Side-chain swaps in a nanobody against ribosomal protein uL29c

A phenylalanine on a helix, with basic residues close by, marks the site studied here on the eukaryotic large ribosomal subunit protein uL29c. All structures and outcomes below are computed predictions about the interface, not measurements.

Target: MALPDIKEVRNLSLAEIQNEIVLIKRQLFDLQFKKATKQNVKTHLFKHTRHRLAQLKFVQHEYQINKLN

Starting nanobody: QVQLQESGGGLVQAGGSLRLSCAASGSISSIDAIGWYRQAPGKQRELVAAIFELGETEYANSVKGRFTISRDNAANTVYLQMNSLKPEDTAVYYCNVGVLLPDLDFEFYWGQGTQVTVSS

This is the structural model for those sequences.
Amino acid sequence: MALPDIKEVRNLSLAEIQNEIVLIKRQLFDLQFKKATKQNVKTHLFKHTRHRLAQLKFVQHEYQINKLN
Amino acid sequence: QVQLQESGGGLVQAGGSLRLSCAASGSISSIDAIGWYRQAPGKQRELVAAIFELGETEYANSVKGRFTISRDNAANTVYLQMNSLKPEDTAVYYCNVGVLLPDLDFEFYWGQGTQVTVSS
């Protein structure tokens, strides 16, 4: 499906972001496991799931940056 | 182990342009997220621009239309083209890269910063 917009992530609370990260990491683990065991994995699904994690971690990171300022 | 080197800062007159570079080196396969942040004296560090692996970009409202973030994946280098600079753009600019590690940890790395000074 279409890549989610970073703006959607910015509408989430920190708690919601943390929960989404847990879910996305589970999905990435499953995809990584399938890849490592030579199961069929759609390349775009891996890239899209990884992109979503990057968005979530980036926004979470901003909360940490603002806290350290 | 990722190391970042910013360059391209300096002193420029209002209305001028600068191009910042952030070159990444070390043990990386790809960079998943890159942000340029800036911090003026006495202010909080703020996001200026971000670019993600698949090309999505985001800009702070204060720089939209003036700044452009881009990347050269082959060189592991990110650029920030800054046009129509204003005195309020004066700050130390930091690049920040996020990398997904093999153990599925996501790590962020910071450059040392480069000073941009815009004189009126």

Numbering is sequential along each chain rather than by an antibody scheme. Swapped residues always belong to the binder, and the partners named for them belong to the target. The starting nanobody is the first running best.

Variant 1. Threonine goes in place of Glu56, phenylalanine of Leu104, glutamine of Phe106 and serine of Phe108. Glu56 hydrogen-bonds to target His51, Gln55 and the Ile6 backbone, while the three CDR3 residues cover Leu28, Phe29, Ala54, Lys57, Phe58 and His61. Predicted binding is sharply down against the running best. No reliable placement emerges, perhaps because hydrogen bonds and two aromatic contacts go together.

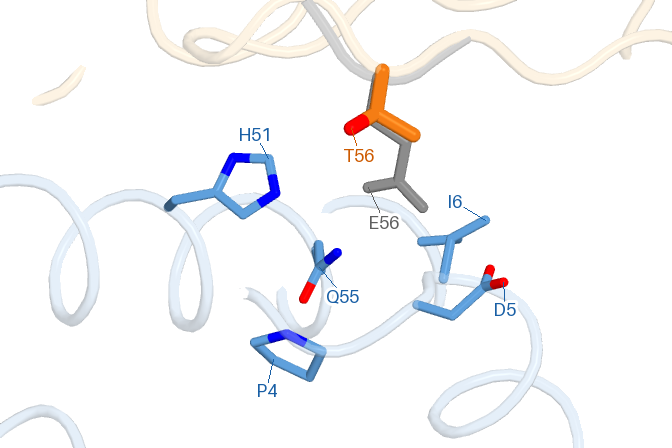
Threonine in place of Glu56, laid onto the earlier pose near Ile6, His51 and Gln55, with the old side chain gray, the new one orange and target residues blue. Each close-up shows one of several predicted models, with close polar atoms joined by dashes; the text counts only contacts that most of the models share.

Variant 2. Lysine goes in place of Glu53, a CDR2 residue with no lasting partner. Following this swap, the binder is predicted to bind much more strongly, and the variant becomes the running best. Lys53 lies near the like-charged target Arg50. Binder Leu54 gains contact with target Lys47, and binder Ser30 loses its hydrogen bond to Arg50. These contacts do not readily explain the gain.

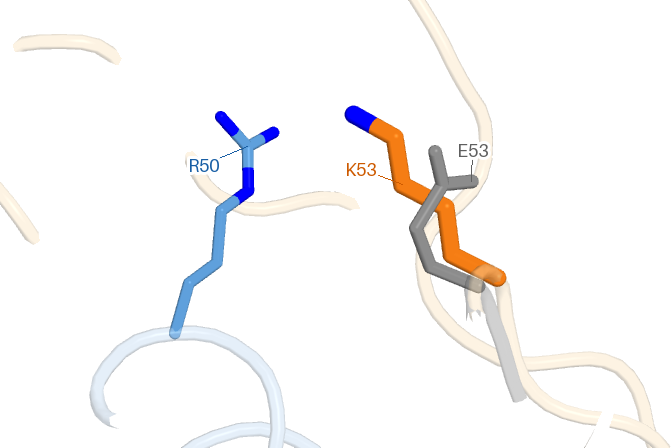
Lysine in place of Glu53, beside target Arg50.

Variant 3. Alanine goes in place of Ser30, glutamate of Leu54, serine of Asp105 and leucine of Phe108. Ser30 grazes target Arg50, Leu54 meets Leu3, Lys47 and His51, Asp105 pairs with Lys25, and Phe108 covers Lys57, Phe58 and His61. The predicted outcome is a steep decline. The binder's position becomes uncertain, plausibly from losing a salt bridge while disturbing two nonpolar contacts.

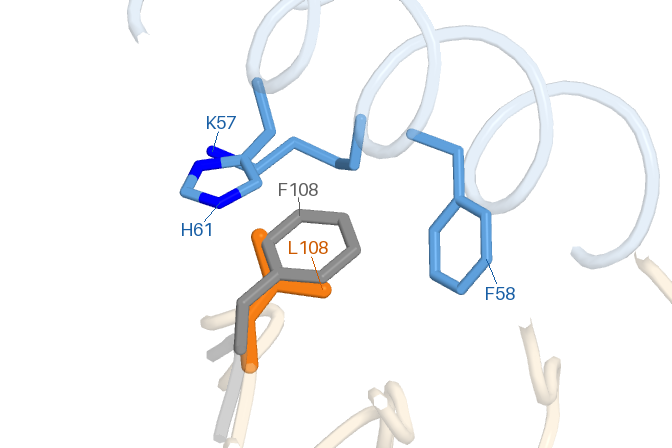
Leucine in place of Phe108, by target Lys57, Phe58 and His61.

Variant 4. Serine goes in place of Asp32, isoleucine of both Leu54 and Leu104, and threonine of Asp105. The aspartates form salt bridges with target Arg50 and Lys25, and the leucines touch the Leu3 and Leu28 patches. This variant is a far weaker binder in the model. It finds no dependable orientation, possibly because both basic residues lose their acidic partners.

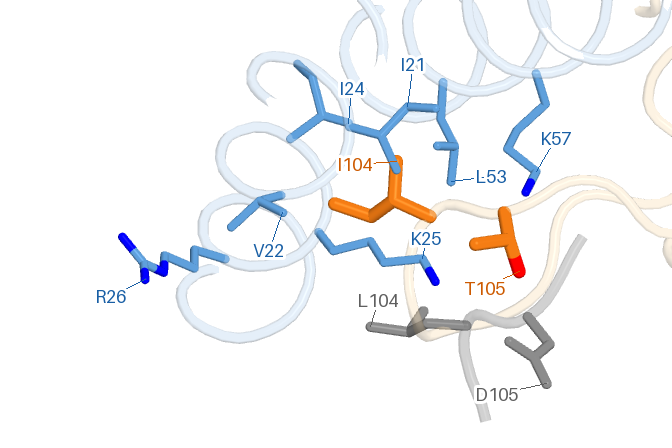
Isoleucine in place of Leu104 and threonine in place of Asp105, laid onto the earlier pose near target Lys25, Leu53 and Lys57.

Variant 5. Glycine goes in place of Ser30, serine of Asp32, aspartate of Leu54 and leucine of Phe106. The first two face target Arg50, Leu54 touches Leu3, Lys47 and His51, and Phe106 rests on Ala54 and Lys57. Computed affinity falls steeply. The complex is poorly defined, and the missing Arg50 salt bridge is only one candidate cause.

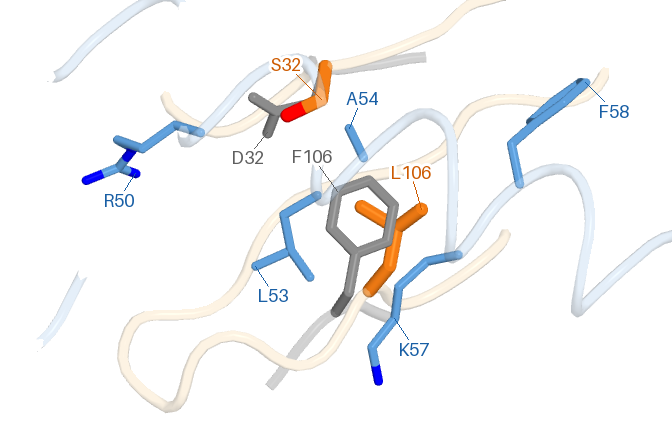
Leucine in place of Phe106 and serine in place of Asp32, near target Arg50, Ala54 and Lys57.

Variant 6. Methionine goes in place of Ile34, glutamine of Glu58, and aspartate of both Leu100 and Phe106. Ile34 brushes target Phe58, Glu58 pairs with Arg10, Leu100 leans on Arg50, and Phe106 covers Ala54 and Lys57. Modelled binding is far down. The aspartates form salt bridges with Arg50 and Lys57, but the Arg10 pairing becomes a hydrogen bond and binder Leu104 leaves target Leu28. Exposed ion pairs may poorly repay lost nonpolar burial.

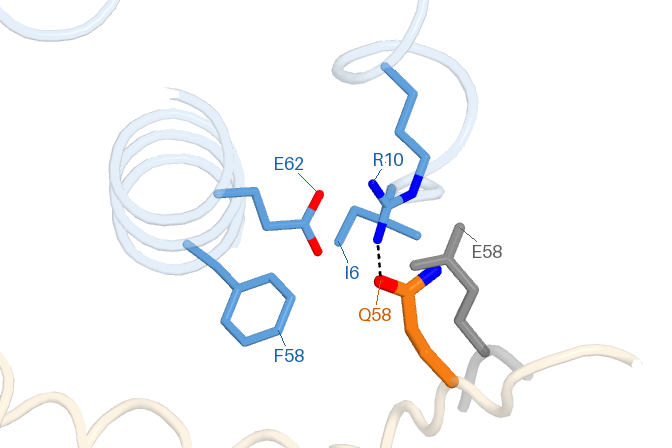
Glutamine in place of Glu58, near target Ile6, Arg10 and Glu62.

Variant 7. Asparagine goes in place of Asp32, glycine of Ala33, leucine of Phe52 and tryptophan of Leu100. Asp32 and Leu100 engage target Arg50, Ala33 skims Phe58, and Phe52 sits among Ile6, His51, Ala54, Gln55 and Phe58. Following these swaps, the binder is expected to bind much more weakly. No convincing complex results; leucine may underfill the ring's site, though the swaps cannot be separated.

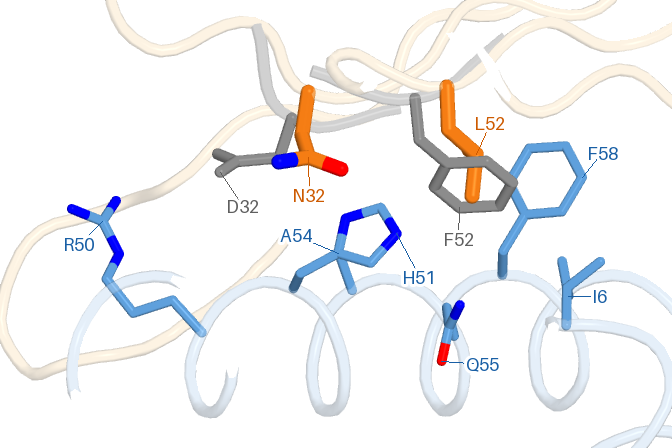
Leucine in place of Phe52 and asparagine in place of Asp32, near target Arg50, His51 and Phe58.

Variant 8. Isoleucine goes in place of Leu100, which lies along target Arg50. The predicted outcome is essentially no change, and the swap is not kept. Ile100 retains Arg50 and adds Leu53, while binder Leu104 gains side-chain contact with target Lys25. Either aliphatic shape appears to serve here.

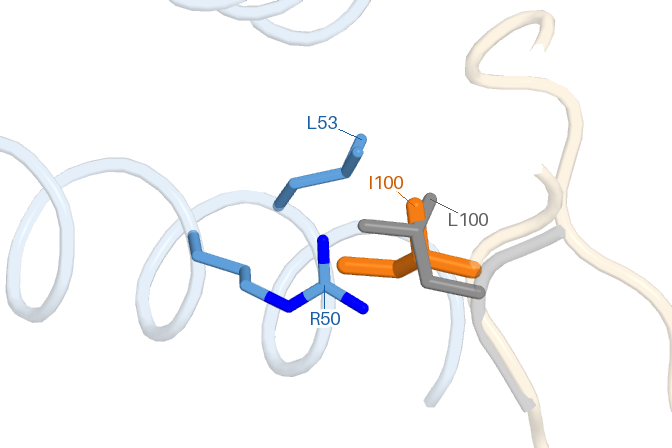
Isoleucine in place of Leu100, beside target Arg50 and Leu53.

Variant 9. Aspartate goes in place of Leu54, which touches target Leu3, Lys47 and His51. This variant is a weaker predicted binder than the running best. Asp54 stays against His51 and hydrogen-bonds to it, but loses the other two partners. The hydrogen bond probably cannot offset the lost nonpolar contact and the cost of stripping water from a carboxylate.

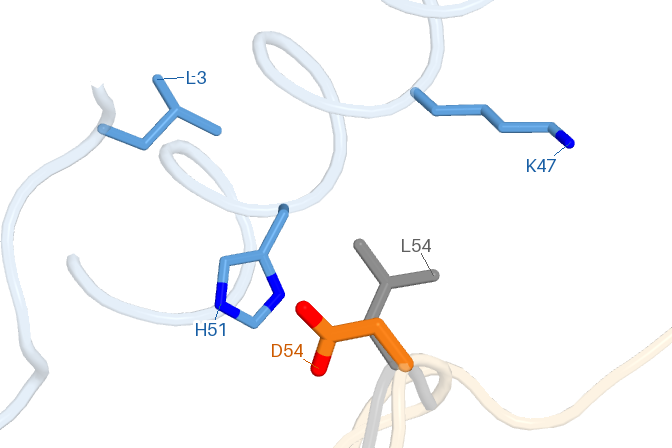
Aspartate in place of Leu54, by target Leu3, Lys47 and His51.

Variant 10. Isoleucine goes in place of both Leu100 and Phe106, phenylalanine of Leu104 and aspartate of Glu107. Leu100 touches target Arg50, Leu104 meets Leu28 and hydrogen-bonds to Lys25 through the backbone, Phe106 covers Ala54 and Lys57, and Glu107 has no regular partner. Computed affinity rises, and all four swaps enter the running best. Phe104 spreads over Lys25, Leu28, Phe29, Gln32 and Phe46. Ile100 reaches Arg50, Leu53 and Ala54, Ile106 keeps Lys57, and Asp107 stays free. The ring's wider coverage is a plausible cause, but it is not isolated, and Phe104 does not rescue variant 1.

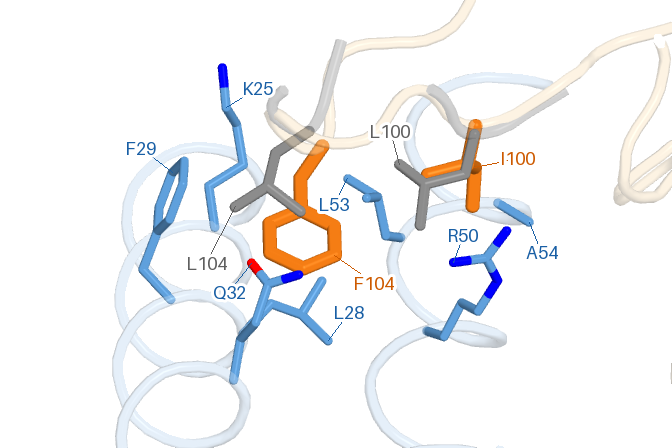
Phenylalanine in place of Leu104 and isoleucine in place of Leu100, near target Leu28, Phe29, Arg50 and Leu53.

Variant 11. Valine goes in place of Glu56, leucine of Asn96, tryptophan of Phe104 and aspartate of Ile106. Glu56 hydrogen-bonds to target Ile6, His51 and Gln55, and Asn96 to His61; Phe104 covers the Phe29 patch and Ile106 touches Lys57. Predicted binding is sharply down. The binder cannot be placed reliably, perhaps partly because valine and leucine offer no side-chain hydrogen bonds.

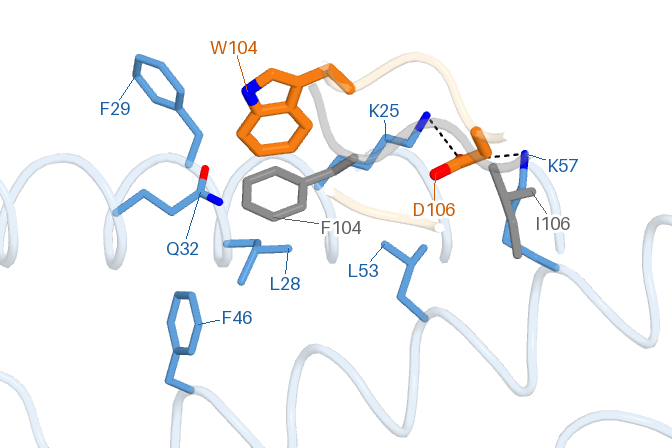
Tryptophan in place of Phe104 and aspartate in place of Ile106, near target Leu28, Phe29, Phe46 and Lys57.

Variant 12. Isoleucine goes in place of Ala33, leucine of Gly35, lysine of Phe52 and tyrosine of Glu58. The first three border target Phe58, and binder Glu58 touches Ile6 and pairs with Arg10. Following these swaps, the binder is modelled to bind far more weakly. Its placement is unresolved; crowding around Phe58 and a charge in the ring's site are possible causes.

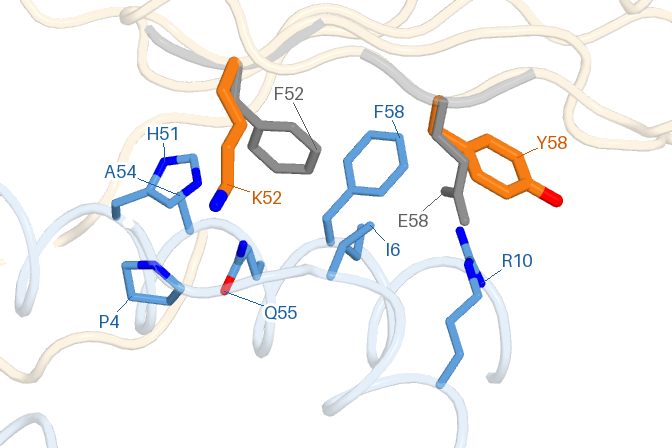
Lysine in place of Phe52 and tyrosine in place of Glu58, laid onto the earlier pose near target Ile6, Arg10, His51 and Phe58.

Variant 13. Arginine goes in place of Lys53, glutamate of Asp103, and tyrosine of both Phe104 and Ile106. Lys53 is near target Arg50, Asp103 grazes Lys25 and Phe29, Phe104 covers the Phe29 patch, and Ile106 meets Lys57. The computed outcome is a large decline. No trustworthy structure remains to explain it, although all four replacements add bulk.

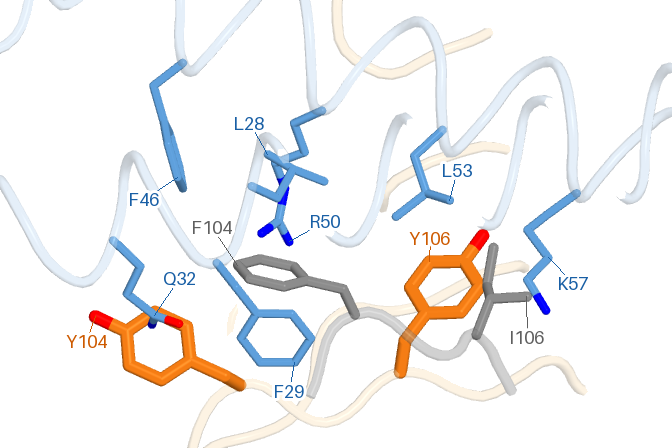
Tyrosine in place of Phe104 and Ile106, laid onto the earlier pose near target Phe29, Phe46 and Lys57.

Variant 14. Leucine goes in place of Glu56, glutamine of Asp103, glutamate of Asp105 and tryptophan of Phe108. Glu56 hydrogen-bonds to target Ile6, His51 and Gln55, Asp103 and Asp105 face Lys25, and Phe108 covers Lys57, Phe58 and His61. This variant is predicted to be a much weaker binder. Gln103 and Trp108 keep their predecessors' partners and Glu105 adds a salt bridge to Lys57, but Leu56 only touches His51. The lost hydrogen bonds are the likeliest cause, in line with variants 1 and 11.

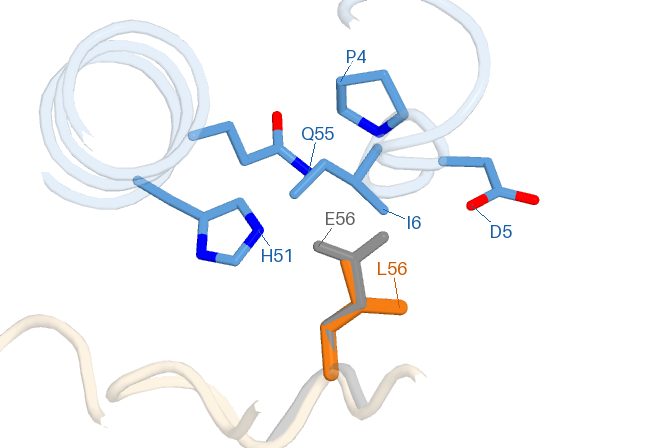
Leucine in place of Glu56, near target Ile6, His51 and Gln55.

Variant 15. Tyrosine goes in place of both Gly35 and Leu54, valine of Phe52 and asparagine of Pro102. Gly35 skims target Phe58, Pro102 skims Gln32, and Phe52 and Leu54 flank His51. Modelled affinity falls steeply. The binder shifts: Tyr35 reaches His61 and Glu62, Tyr54 moves onto Ala54 and Gln55, Val52 keeps only Phe58, and binder Asp32 loses its salt bridge to Arg50. The redistributed bulk seems incompatible with the earlier fit.

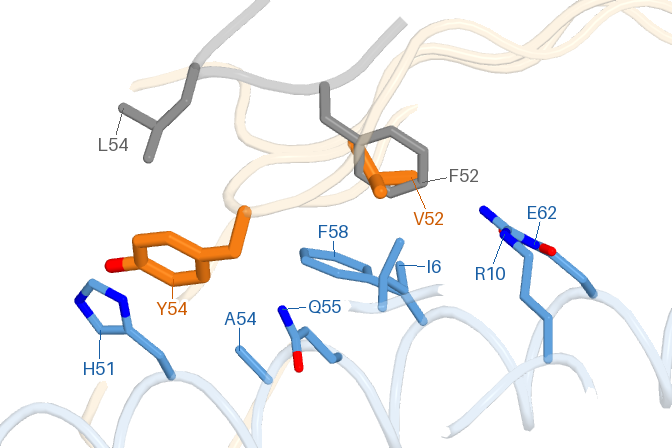
Tyrosine in place of Leu54 and valine in place of Phe52, with the old binder laid onto the new pose, near target His51, Gln55 and Phe58.

Variant 16. Tyrosine goes in place of Phe52, which touches target Ile6, His51, Ala54, Gln55 and Phe58. Predicted binding is far down. Tyr52 loses Ile6 and Phe58, and binder Leu47 and Tyr37 leave target Phe58 and Ile65, respectively, although the framework gains hydrogen bonds to His61 and Glu62. The site appears too closely fitted to accept an added hydroxyl.

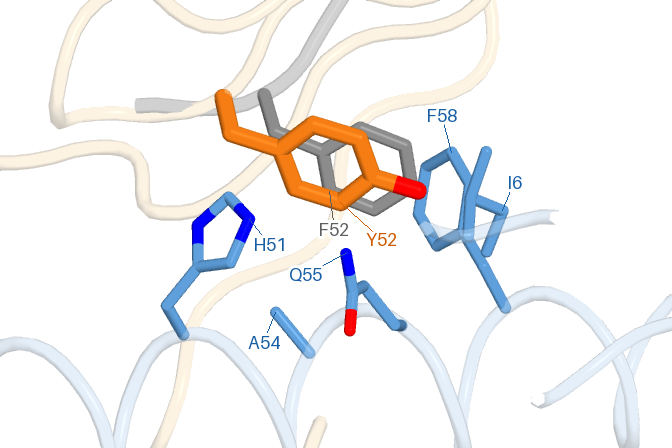
Tyrosine in place of Phe52, among target Ile6, His51, Ala54, Gln55 and Phe58.

Variant 17. Leucine goes in place of Ala50, serine of Asn96, valine of Ile106 and aspartate of Phe108. Ala50 touches target Phe58, Asn96 hydrogen-bonds to His61, Ile106 meets Lys57, and Phe108 covers all three. Following these swaps, the binder is expected to bind more weakly. Leu50 keeps Phe58 and Val106 adds Leu53, but Ser96 loses the hydrogen bond, Asp108 only brushes His61, and binder Leu47 leaves Phe58 and Glu62. Thinner coverage of this helix probably contributes.

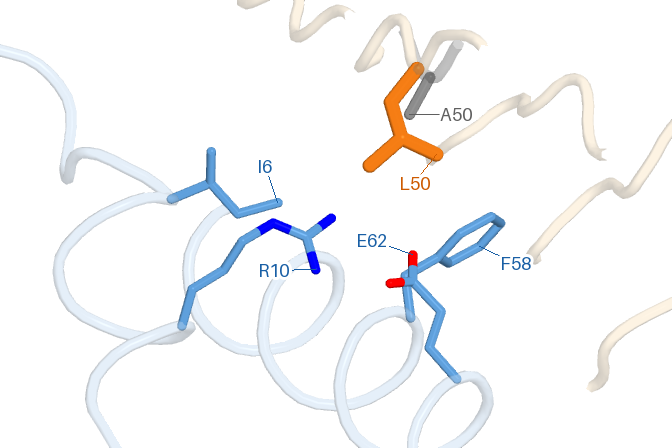
Leucine in place of Ala50, near target Phe58 and Glu62.

The overall best is variant 10, carrying Lys53, Ile100, Phe104, Ile106 and Asp107. It is predicted to bind far better than the starting nanobody, with a moderately confident interface.

Final nanobody: QVQLQESGGGLVQAGGSLRLSCAASGSISSIDAIGWYRQAPGKQRELVAAIFKLGETEYANSVKGRFTISRDNAANTVYLQMNSLKPEDTAVYYCNVGVILPDFDIDFYWGQGTQVTVSS

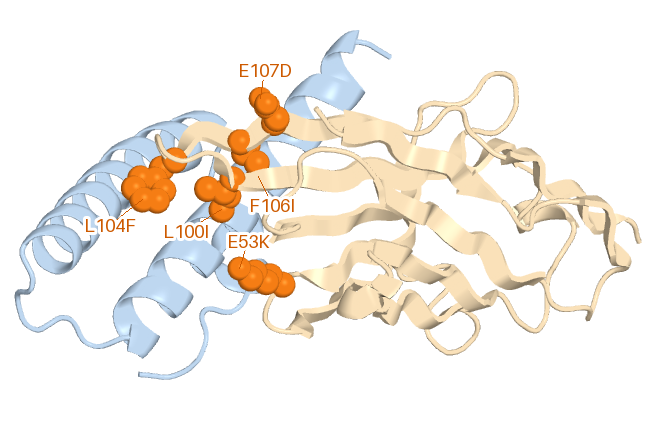
The whole final complex, with the target pale blue, the binder pale orange and side chains that differ from the start as orange spheres.

The predictions favor close nonpolar coverage of target Phe58 and its neighbors, supplied by binder Phe52, Phe108, Tyr37, Leu47 and Trp110, with small Ala33, Gly35 and Ala50 alongside. Single swaps give the firmest evidence: position 52 prefers phenylalanine to tyrosine, 54 leucine to aspartate, and 53 lysine to glutamate for unclear reasons, while 100 accepts leucine or isoleucine.

Grouped swaps more tentatively favor phenylalanine at 104 against the target's Leu28, Phe29 and Phe46, with isoleucine tolerated at 106. They also support keeping the binder's polar anchors: Glu56 to target His51, Gln55 and the Ile6 backbone, Asn96 to His61, and the salt bridges from Asp32 to Arg50, Glu58 to Arg10 and Asp105 to Lys25. The predictions argue against adding bulk around target Phe58, removing the hydrogen bonds at binder position 56, or trading nonpolar contacts for acidic side chains merely because the target is basic.